# Sequence changes in a minibinder against a Clostridium BclA C-terminal domain

The target is a BclA C-terminal domain-containing protein from Clostridium.

Target sequence: MSSASLYSFTPPSTNITINETGFYRIYYTALTTSSNEITEVFIGGAPVPGSAQKSPGNNEVVGLVDAQVATAPAILKIRNVDTQNITIAPATTIPGTTTNTVTASVAILKIM

Starting binder sequence: SPPPVTMKGSARDSADATPEEIERAEREVDRLIAEGRYRAAQEILANEPIKDLLMAARLQEALERQ

Predicted structure:
Amino acid sequence: MSSASLYSFTPPSTNITINETGFYRIYYTALTTSSNEITEVFIGGAPVPGSAQKSPGNNEVVGLVDAQVATAPAILKIRNVDTQNITIAPATTIPGTTTNTVTASVAILKIM
Amino acid sequence: SPPPVTMKGSARDSADATPEEIERAEREVDRLIAEGRYRAAQEILANEPIKDLLMAARLQEALERQ
């Protein structure tokens, strides 16, 4: 199934939109220079139960959750839910190239 | 080089901006990014409770390409 039919991400917009109802497994990472981050997944403006996670304290945010999308289309957001700031780490240029490393990733899998 | 992108923290239950105010700020950041005004977008993220990690990461990538 192509990513364009199930969810969409169209730069310069920063939104990721889930286009079909169903049950999803959502995995995300971000490289940070902060620590002890708390993030939570929001779909369609509502928190996903069980998705609030504290980072492991190694300059990395990681989250994994199964979520129901009951109403589509719905915007996926990963929110800072703590009073501490989250600071995104700069990318590194791969030596000998103009290619930068990825600082954040999200994978979305429809499981039902 | 520019300072790293920071997402302002705020308590989940705080008397922070309303959902409408948050959406307005997110649209402004998207507009500024589309116009190539990345440092102005960065200032909004640092000072408004926009709270979206993916937006912050995309802005960081854009700043690094300057």

All structures and binding outcomes here are predictions from modeled interfaces, not measurements.

## Ile22Leu

The starting design serves as the baseline. Ile22, in the binder's first helix, only grazes target Arg79. Replacing it with leucine is predicted to be tolerated, with no clear gain, and the baseline stands. Leucine makes the same glancing contact, as might be expected of an equally large hydrophobic side chain at the interface's edge.

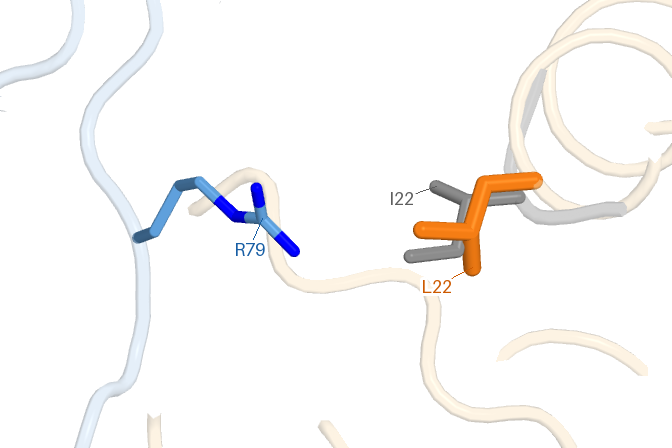
Ile22Leu beside target Arg79, with the old side chain gray, the new one orange and target residues blue. These views use one predicted model apiece and draw its polar contacts as dashes; some don't hold up in repeat predictions, and the text doesn't count them.

## Thr6Arg, Arg12Asn, Ala56Leu and Glu64Leu

In the binder's N-terminal loop, Thr6 touches target Asn85 and hydrogen-bonds to target Thr87, while Arg12 forms a salt bridge with target Glu40 and touches target Pro47. In the third helix, Ala56 rests on target Ile88, and Glu64 lies against target Pro90 and Ala91, bonding to the latter's backbone.

The variant underperforms in silico and has no reliably modeled placement. Losing the salt bridge or crowding the alanine site could contribute, but the effects cannot be separated.

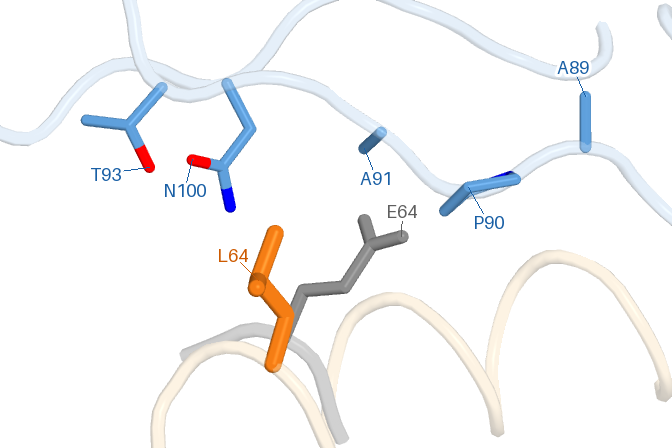
Glu64Leu with target Ala89, Pro90, Ala91, Thr93 and Asn100.

## Val5Leu, Ser10Asn, Asp52Glu and Glu64Ser

Binder loop residues Val5 and Ser10 form backbone hydrogen bonds with target Ile88 and Asp82, respectively. Asp52, just before the third helix, leans on target Lys77, and Glu64 meets target Pro90 and Ala91.

Together, the changes are computed to be unfavorable. Several look conservative, yet the binder's position becomes uncertain, leaving no contacts from which to identify a cause.

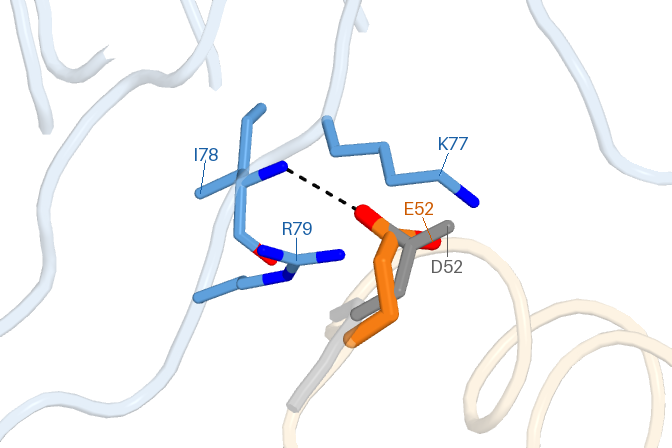
Asp52Glu with target Lys77, Ile78 and Arg79.

## Glu26Thr, Asp30Asn, Lys51Met and Leu53Phe

On the binder's first helix, Glu26 pairs with target Lys77 and Asp30 hydrogen-bonds to target Thr14. Loop residue Lys51 touches target Arg79 and bonds backbone to backbone with target Asn80. Leu53, in the third helix, nestles among target Ala30, Val61 and Ile78 and makes a backbone bond with the last.

This variant is predicted to bind more weakly, and no dependable complex emerges. A lost salt bridge and an aromatic ring too large for the leucine site are both plausible causes.

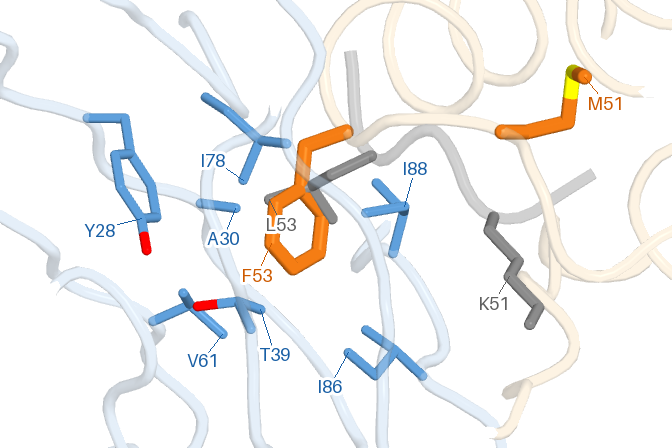
Leu53Phe and Lys51Met with target residues including Tyr28, Ala30, Val61 and Ile78.

## Met7Pro, Lys51Asp, Asp52Leu and Glu61Leu

Binder loop residue Met7 packs against target Ile86, and their backbones are hydrogen-bonded. Lys51 contacts target Arg79 and Asn80, Asp52 contacts target Lys77, and Glu61 in the third helix brushes target Thr103 and Ala104.

The combination is predicted to be severely damaging, with no trustworthy binding geometry. Proline lacks an amide hydrogen and may disrupt the backbone pairing, although the other changes could matter as much.

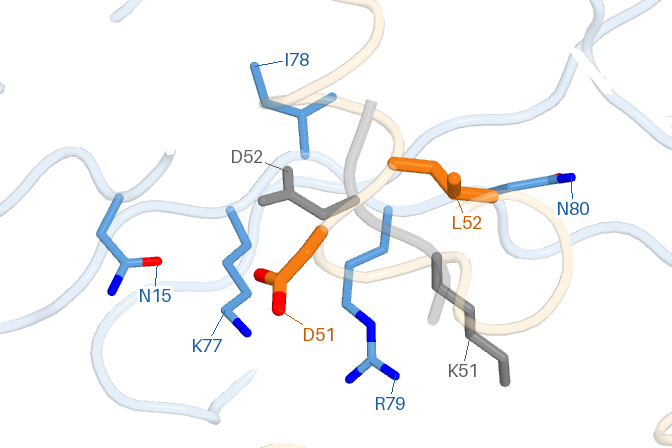
Asp52Leu and Lys51Asp overlaid on the baseline pose, with target Asn15, Lys77, Ile78, Arg79 and Asn80.

## Thr6Pro

Binder Thr6 touches target Asn85 and hydrogen-bonds to target Thr87. With proline here, the design underperforms in silico and cannot be placed with confidence. Proline removes the hydroxyl and restricts the backbone, which may disturb the neighboring residues that pair with the target's main chain.

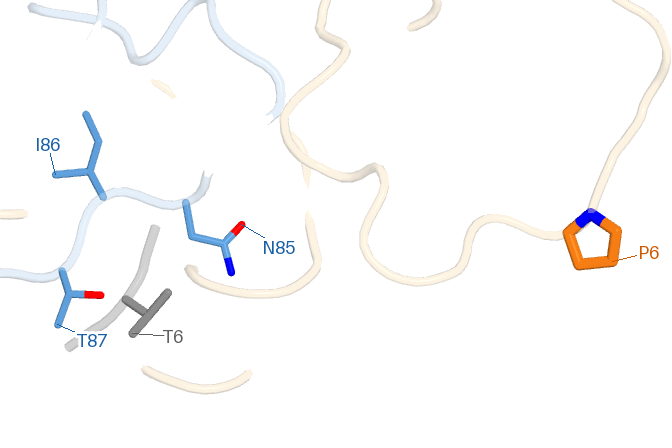
Thr6Pro overlaid on the baseline pose, with target Asn85, Ile86 and Thr87.

## Met7Leu

Binder Met7 meets target Ile86 through both side chain and backbone. The leucine variant is predicted to bind more tightly and becomes the baseline.

Leu7 keeps the backbone bond but packs against target Asn80. Binder Leu53 now reaches target Ile86, and Glu61 touches target Thr103 and bonds to its backbone. Binder Thr6 loses its bond to target Thr87, and Leu54 its contact with target Ile16. The less flexible leucine may seat the loop better while keeping the site hydrophobic.

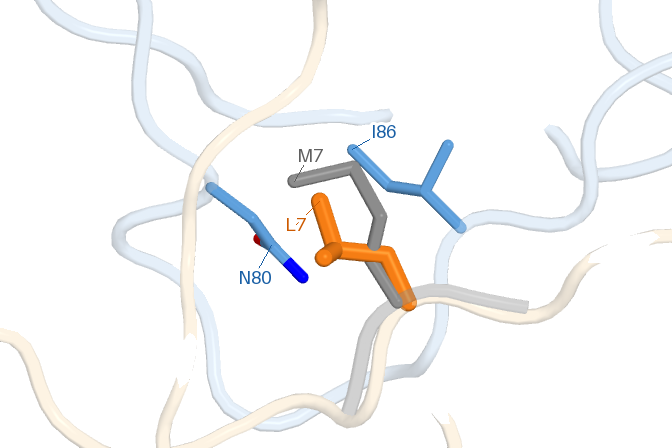
Met7Leu with target Asn80 and Ile86.

## Leu7His

Binder Leu7 lies against target Asn80 and shares a backbone bond with target Ile86. Histidine is computed to be strongly unfavorable, and the model no longer settles on a credible complex. A polar ring is probably a poor match for a site beside the target's isoleucine.

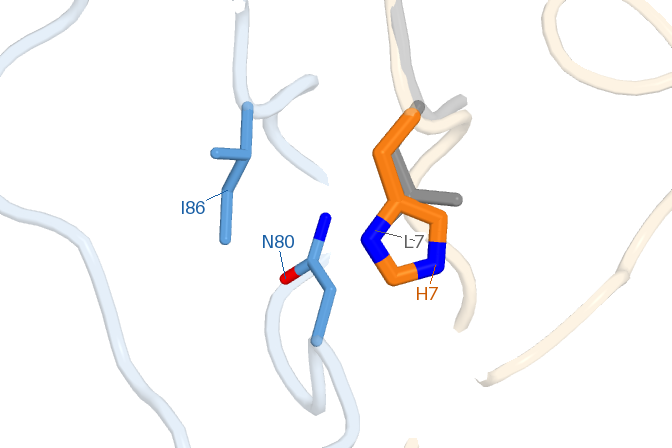
Leu7His with target Asn80 and Ile86.

## Lys51Met

Binder Lys51 lies against target Arg79, and its backbone bonds to target Asn80. Methionine, tested alone, outperforms it in silico and is carried forward alongside Leu7.

The backbone bond survives, while the Arg79 contact goes. Binder Leu7 gains a backbone bond to target Asn80 and takes over from Leu53 in packing on target Ile86, and Thr6 regains its bond to target Thr87. Removing a positive charge beside an arginine likely relieves repulsion. This benefit was hidden when the change accompanied Glu26Thr, Asp30Asn and Leu53Phe.

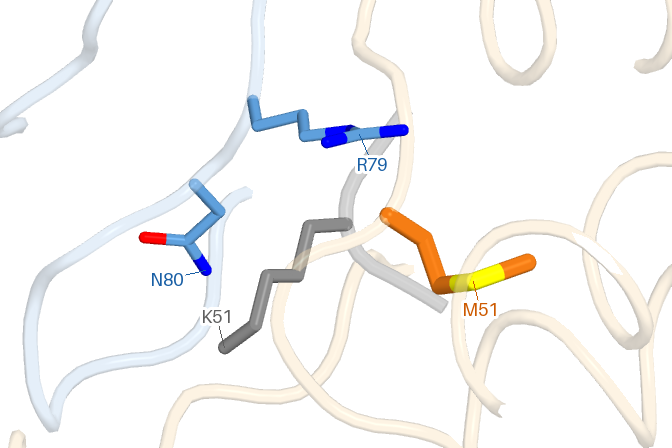
Lys51Met with target Arg79 and Asn80.

## Pro4Val, Leu7Phe, Ile50Leu and Met51Phe

All of these binder positions lie in loops. Pro4 touches target Thr87, Leu7 engages target Asn80 and Ile86, Ile50 rests on target Arg79, and Met51 bonds to the backbone of target Asn80. The set is predicted to be damaging.

Val4 adds contact with target Pro90 and Phe7 preserves leucine's contacts, but Leu50 and Phe51 have no lasting hold on the target. Binder Ser10 gains bonds to target Arg79 and Asn80, while Lys8 and Gly9 lose theirs to target Asn80 and Asn85. Disengagement at positions 50 and 51 may outweigh the gains.

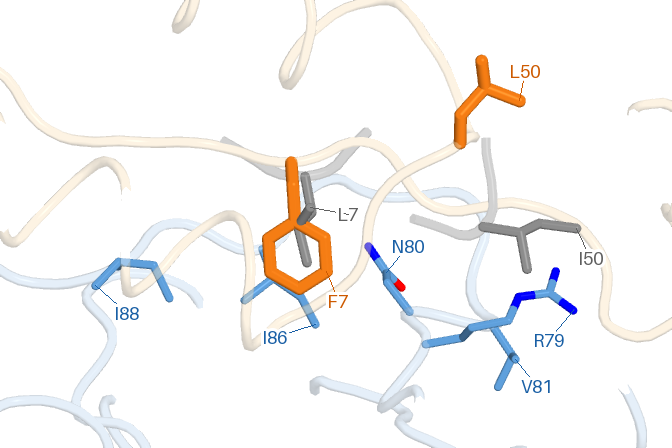
Leu7Phe and Ile50Leu with target Arg79, Asn80, Val81, Ile86 and Ile88.

## Lys8Arg, Gly9Ala, Met51Phe and Met55Tyr

The backbones of binder Lys8 and Met51 bond to target Asn80, and that of Gly9 to target Asn85. Met55, in the third helix, covers target Thr14. The variant is predicted to bind far more weakly.

Ala9 keeps its bond and adds contact with target Thr83 and Gln84, and Tyr55 stays on target Thr14. However, Arg8 and Phe51 lose their backbone bonds, Leu7 leaves target Ile86, and binder Ser10 shifts from target Asp82 to Arg79 and Asn80. This suggests a poorer loop fit, without implicating any single change.

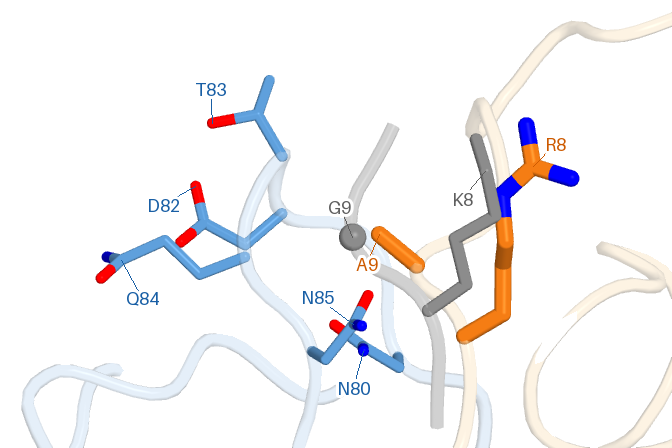
Gly9Ala and Lys8Arg with target Asn80, Asp82, Thr83, Gln84 and Asn85.

## Ser10Asn

Binder Ser10 pairs with target Asp82 through the backbone. On its own, asparagine is computed to be highly unfavorable. The bond persists, but binder Leu7 no longer packs on target Ile86. In this baseline the larger side chain may displace the loop, though so small a contact difference hardly explains the penalty.

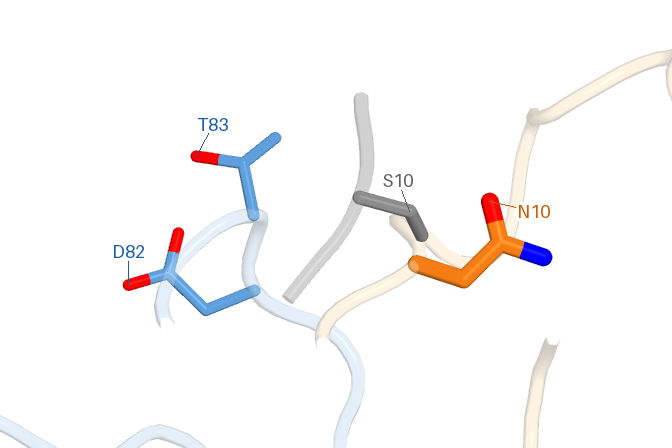
Ser10Asn with target Asp82 and Thr83.

## Glu26Ala

In the current baseline, binder Glu26 reaches from the first helix to form salt bridges with target Lys77 and Arg79. The alanine variant underperforms drastically in silico and lacks a well-defined docking position. This isolated change suggests that an acidic partner for the target's basic patch is a major anchor.

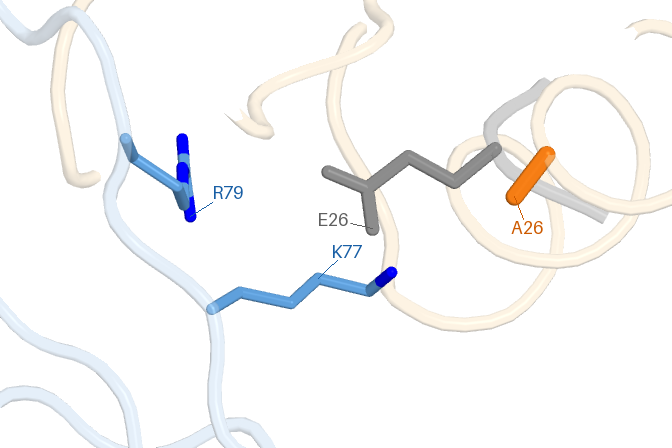
Glu26Ala with target Lys77 and Arg79.

## Ser10Ile

Isoleucine replaces binder Ser10, the backbone partner of target Asp82. The change is predicted to be very damaging. The pairing remains, but binder Leu7 again slips off target Ile86, and Asp30 loses a hydrogen bond to target Ser13. Since polar and hydrophobic replacements both fare poorly, this loop arrangement may simply favor a small residue.

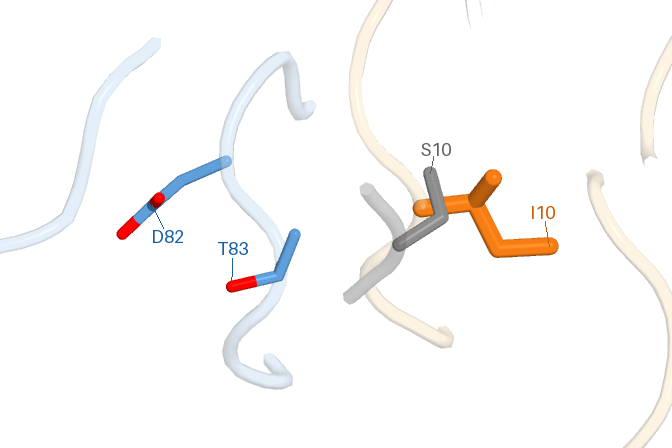
Ser10Ile with target Asp82 and Thr83.

## Lys8Gln

Binder Lys8 bonds to target Asn80 through its backbone. With glutamine, the design is predicted to bind much more weakly. The bond is retained and no other contact shifts, so the contacts do not explain the result.

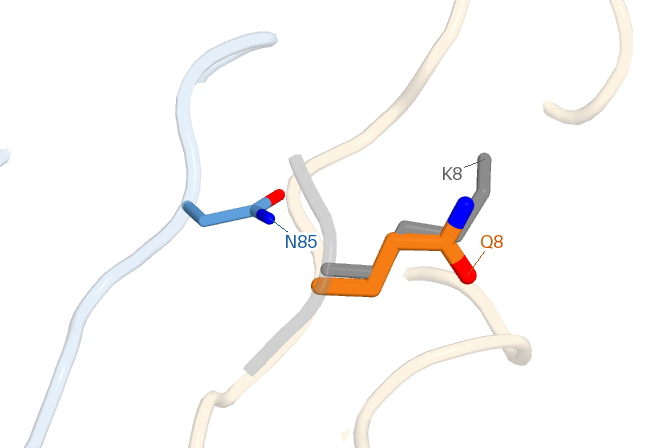
Lys8Gln with target Asn85.

## Gly9Ala, Arg12Pro, Ile50Gly and Glu64Leu

Binder Gly9 bonds to target Asn85, and Arg12 by now only skims target Val81. Ile50 rests on target Arg79, and Glu64 meets target Pro90 and Ala91. These changes are jointly computed to be unfavorable.

Ala9 keeps its bond and touches target Thr83 and Gln84, Pro12 touches target Thr83, and the Gly50 backbone bonds to target Arg79. Leu64 packs on target Ala91 and Asn100 but loses glutamate's hydrogen bond. The added contacts do not account for the decline; strain from alanine or proline in the loop is one possibility.

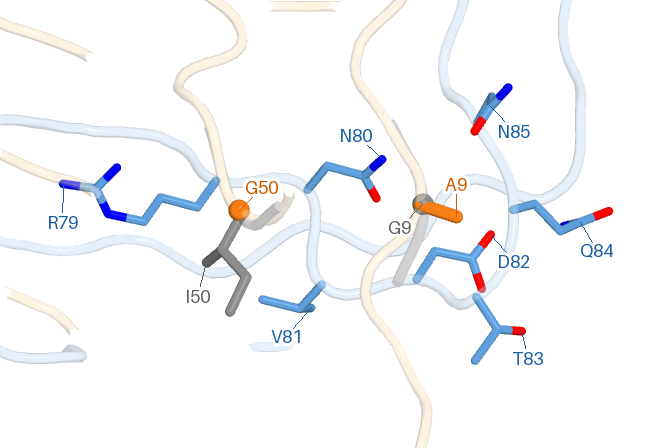
Gly9Ala and Ile50Gly with the target segment from Arg79 to Asn85.

## Ile22Val

Binder Ile22 makes only marginal contact with target Arg79. Shortening it to valine yields a variant that underperforms in silico. The marginal contact remains, but binder Leu7 loses its packing on target Ile86 and Met51 its bond to target Asn80. Because leucine was tolerated, bulk here may support the binder's loops indirectly.

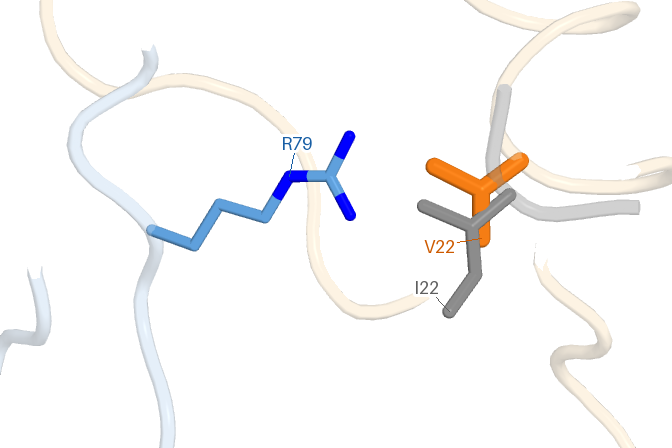
Ile22Val with target Arg79.

## Arg12Tyr, Ile33Pro, Arg58Leu and Glu64Asp

Binder Arg12 skims target Val81, and Ile33, in the first helix, grazes target Pro12 and Thr14. In the third helix, Arg58 lies over target Phe9 and Thr14, and Glu64 contacts target Pro90 and Ala91.

The variant is computed to be strongly unfavorable, and its placement is unresolved. Proline may distort the helix that carries Glu26 and Asp30, but none of the changes is tested alone.

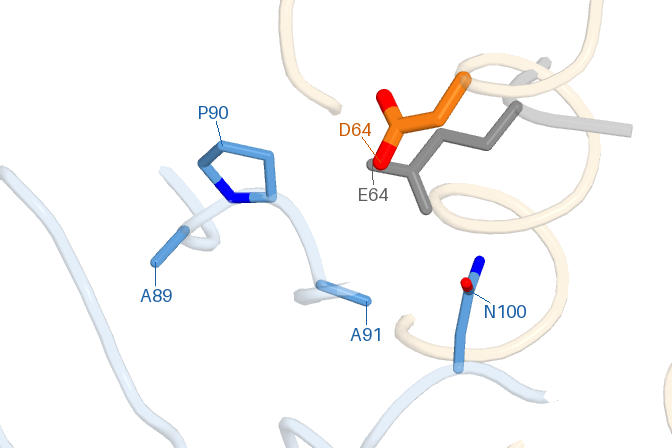
Glu64Asp with target Ala89, Pro90, Ala91 and Asn100.

## Ser10Asn, Ala46Ser, Ile50Gly and Glu64Ser

Binder Ser10 pairs with target Asp82, and Ala46, in the second helix, has no persistent target contact. Ile50 rests on target Arg79, and Glu64 meets target Pro90 and Ala91. The combination is predicted to be advantageous and becomes the baseline.

Asn10 now pairs with the backbone of target Asn80, and the Gly50 backbone bonds to target Arg79. Ser46 stays clear of the target, and Ser64 touches it only lightly. Binder Leu53 gains target Tyr28 and Gln60 packs on target Ala89 and Pro90, while Thr6, Lys8 and Gly9 give up hydrogen bonds.

Ser10Asn was strongly unfavorable alone, and Ile50Gly appeared in an unfavorable set. Glycine may make room for asparagine in a rearranged loop, but the gain can be credited only to the whole group.

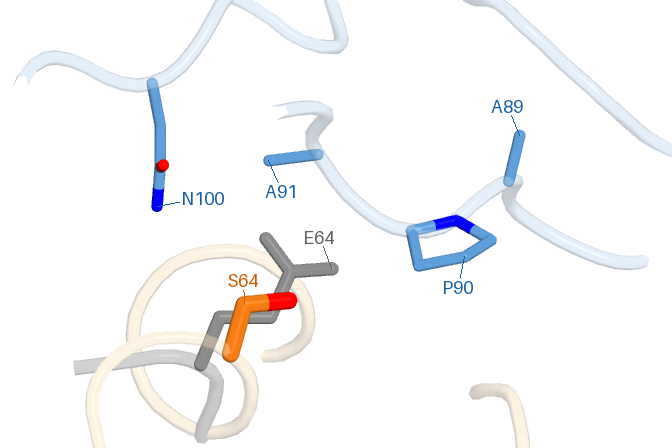
Glu64Ser with target Ala89, Pro90, Ala91 and Asn100.

## What the predictions favor for this target

The best design carries Met7Leu, Ser10Asn, Ala46Ser, Ile50Gly, Lys51Met and Glu64Ser. It has a confidently modeled interface and is predicted to bind far more tightly than the starting design.

Final binder sequence: SPPPVTLKGNARDSADATPEEIERAEREVDRLIAEGRYRAAQEILSNEPGMDLLMAARLQEALSRQ

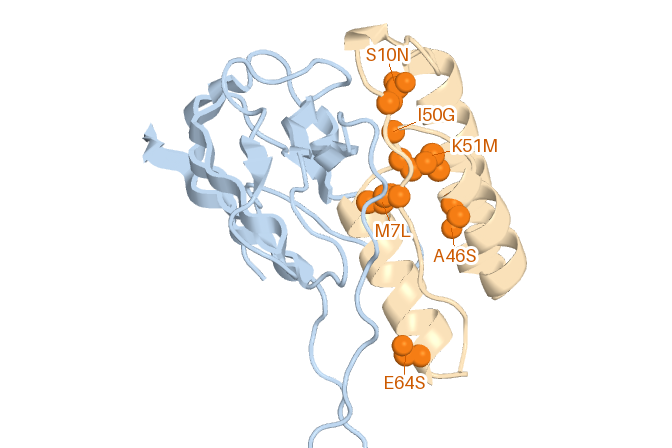
The final complex, with the target pale blue, the binder pale orange and side chains that differ from the start as orange spheres.

The predictions favor a binder that pairs with the target's exposed backbone: binder Val5 with target Ile88, Leu7 with Ile86, Asn10 with Asn80, and Leu53 with Ile78. Hydrophobic side chains reinforce this pairing. Leucine is the best residue tried at position 7, and binder Leu53 sits among target Tyr28, Ala30, Val61 and Ile78. Binder Leu54, Met55, Ala56, Arg58 and Gln60 extend the packing, although their individual contributions are untested.

The target's Lys77 and Arg79 favor an acidic residue at binder position 26 and methionine over lysine at position 51. Binder Asp30 hydrogen-bonds to target Ser13 and Thr14, and Arg12 pairs with target Glu40.

The predictions disfavor removing the charge of binder Glu26, placing proline at 6, histidine at 7 or glutamine at 8, and shortening Ile22. Position 10 depends on context: serine is favored over both isolated replacements, and asparagine is favorable only in the company of Ser46, Gly50 and Ser64.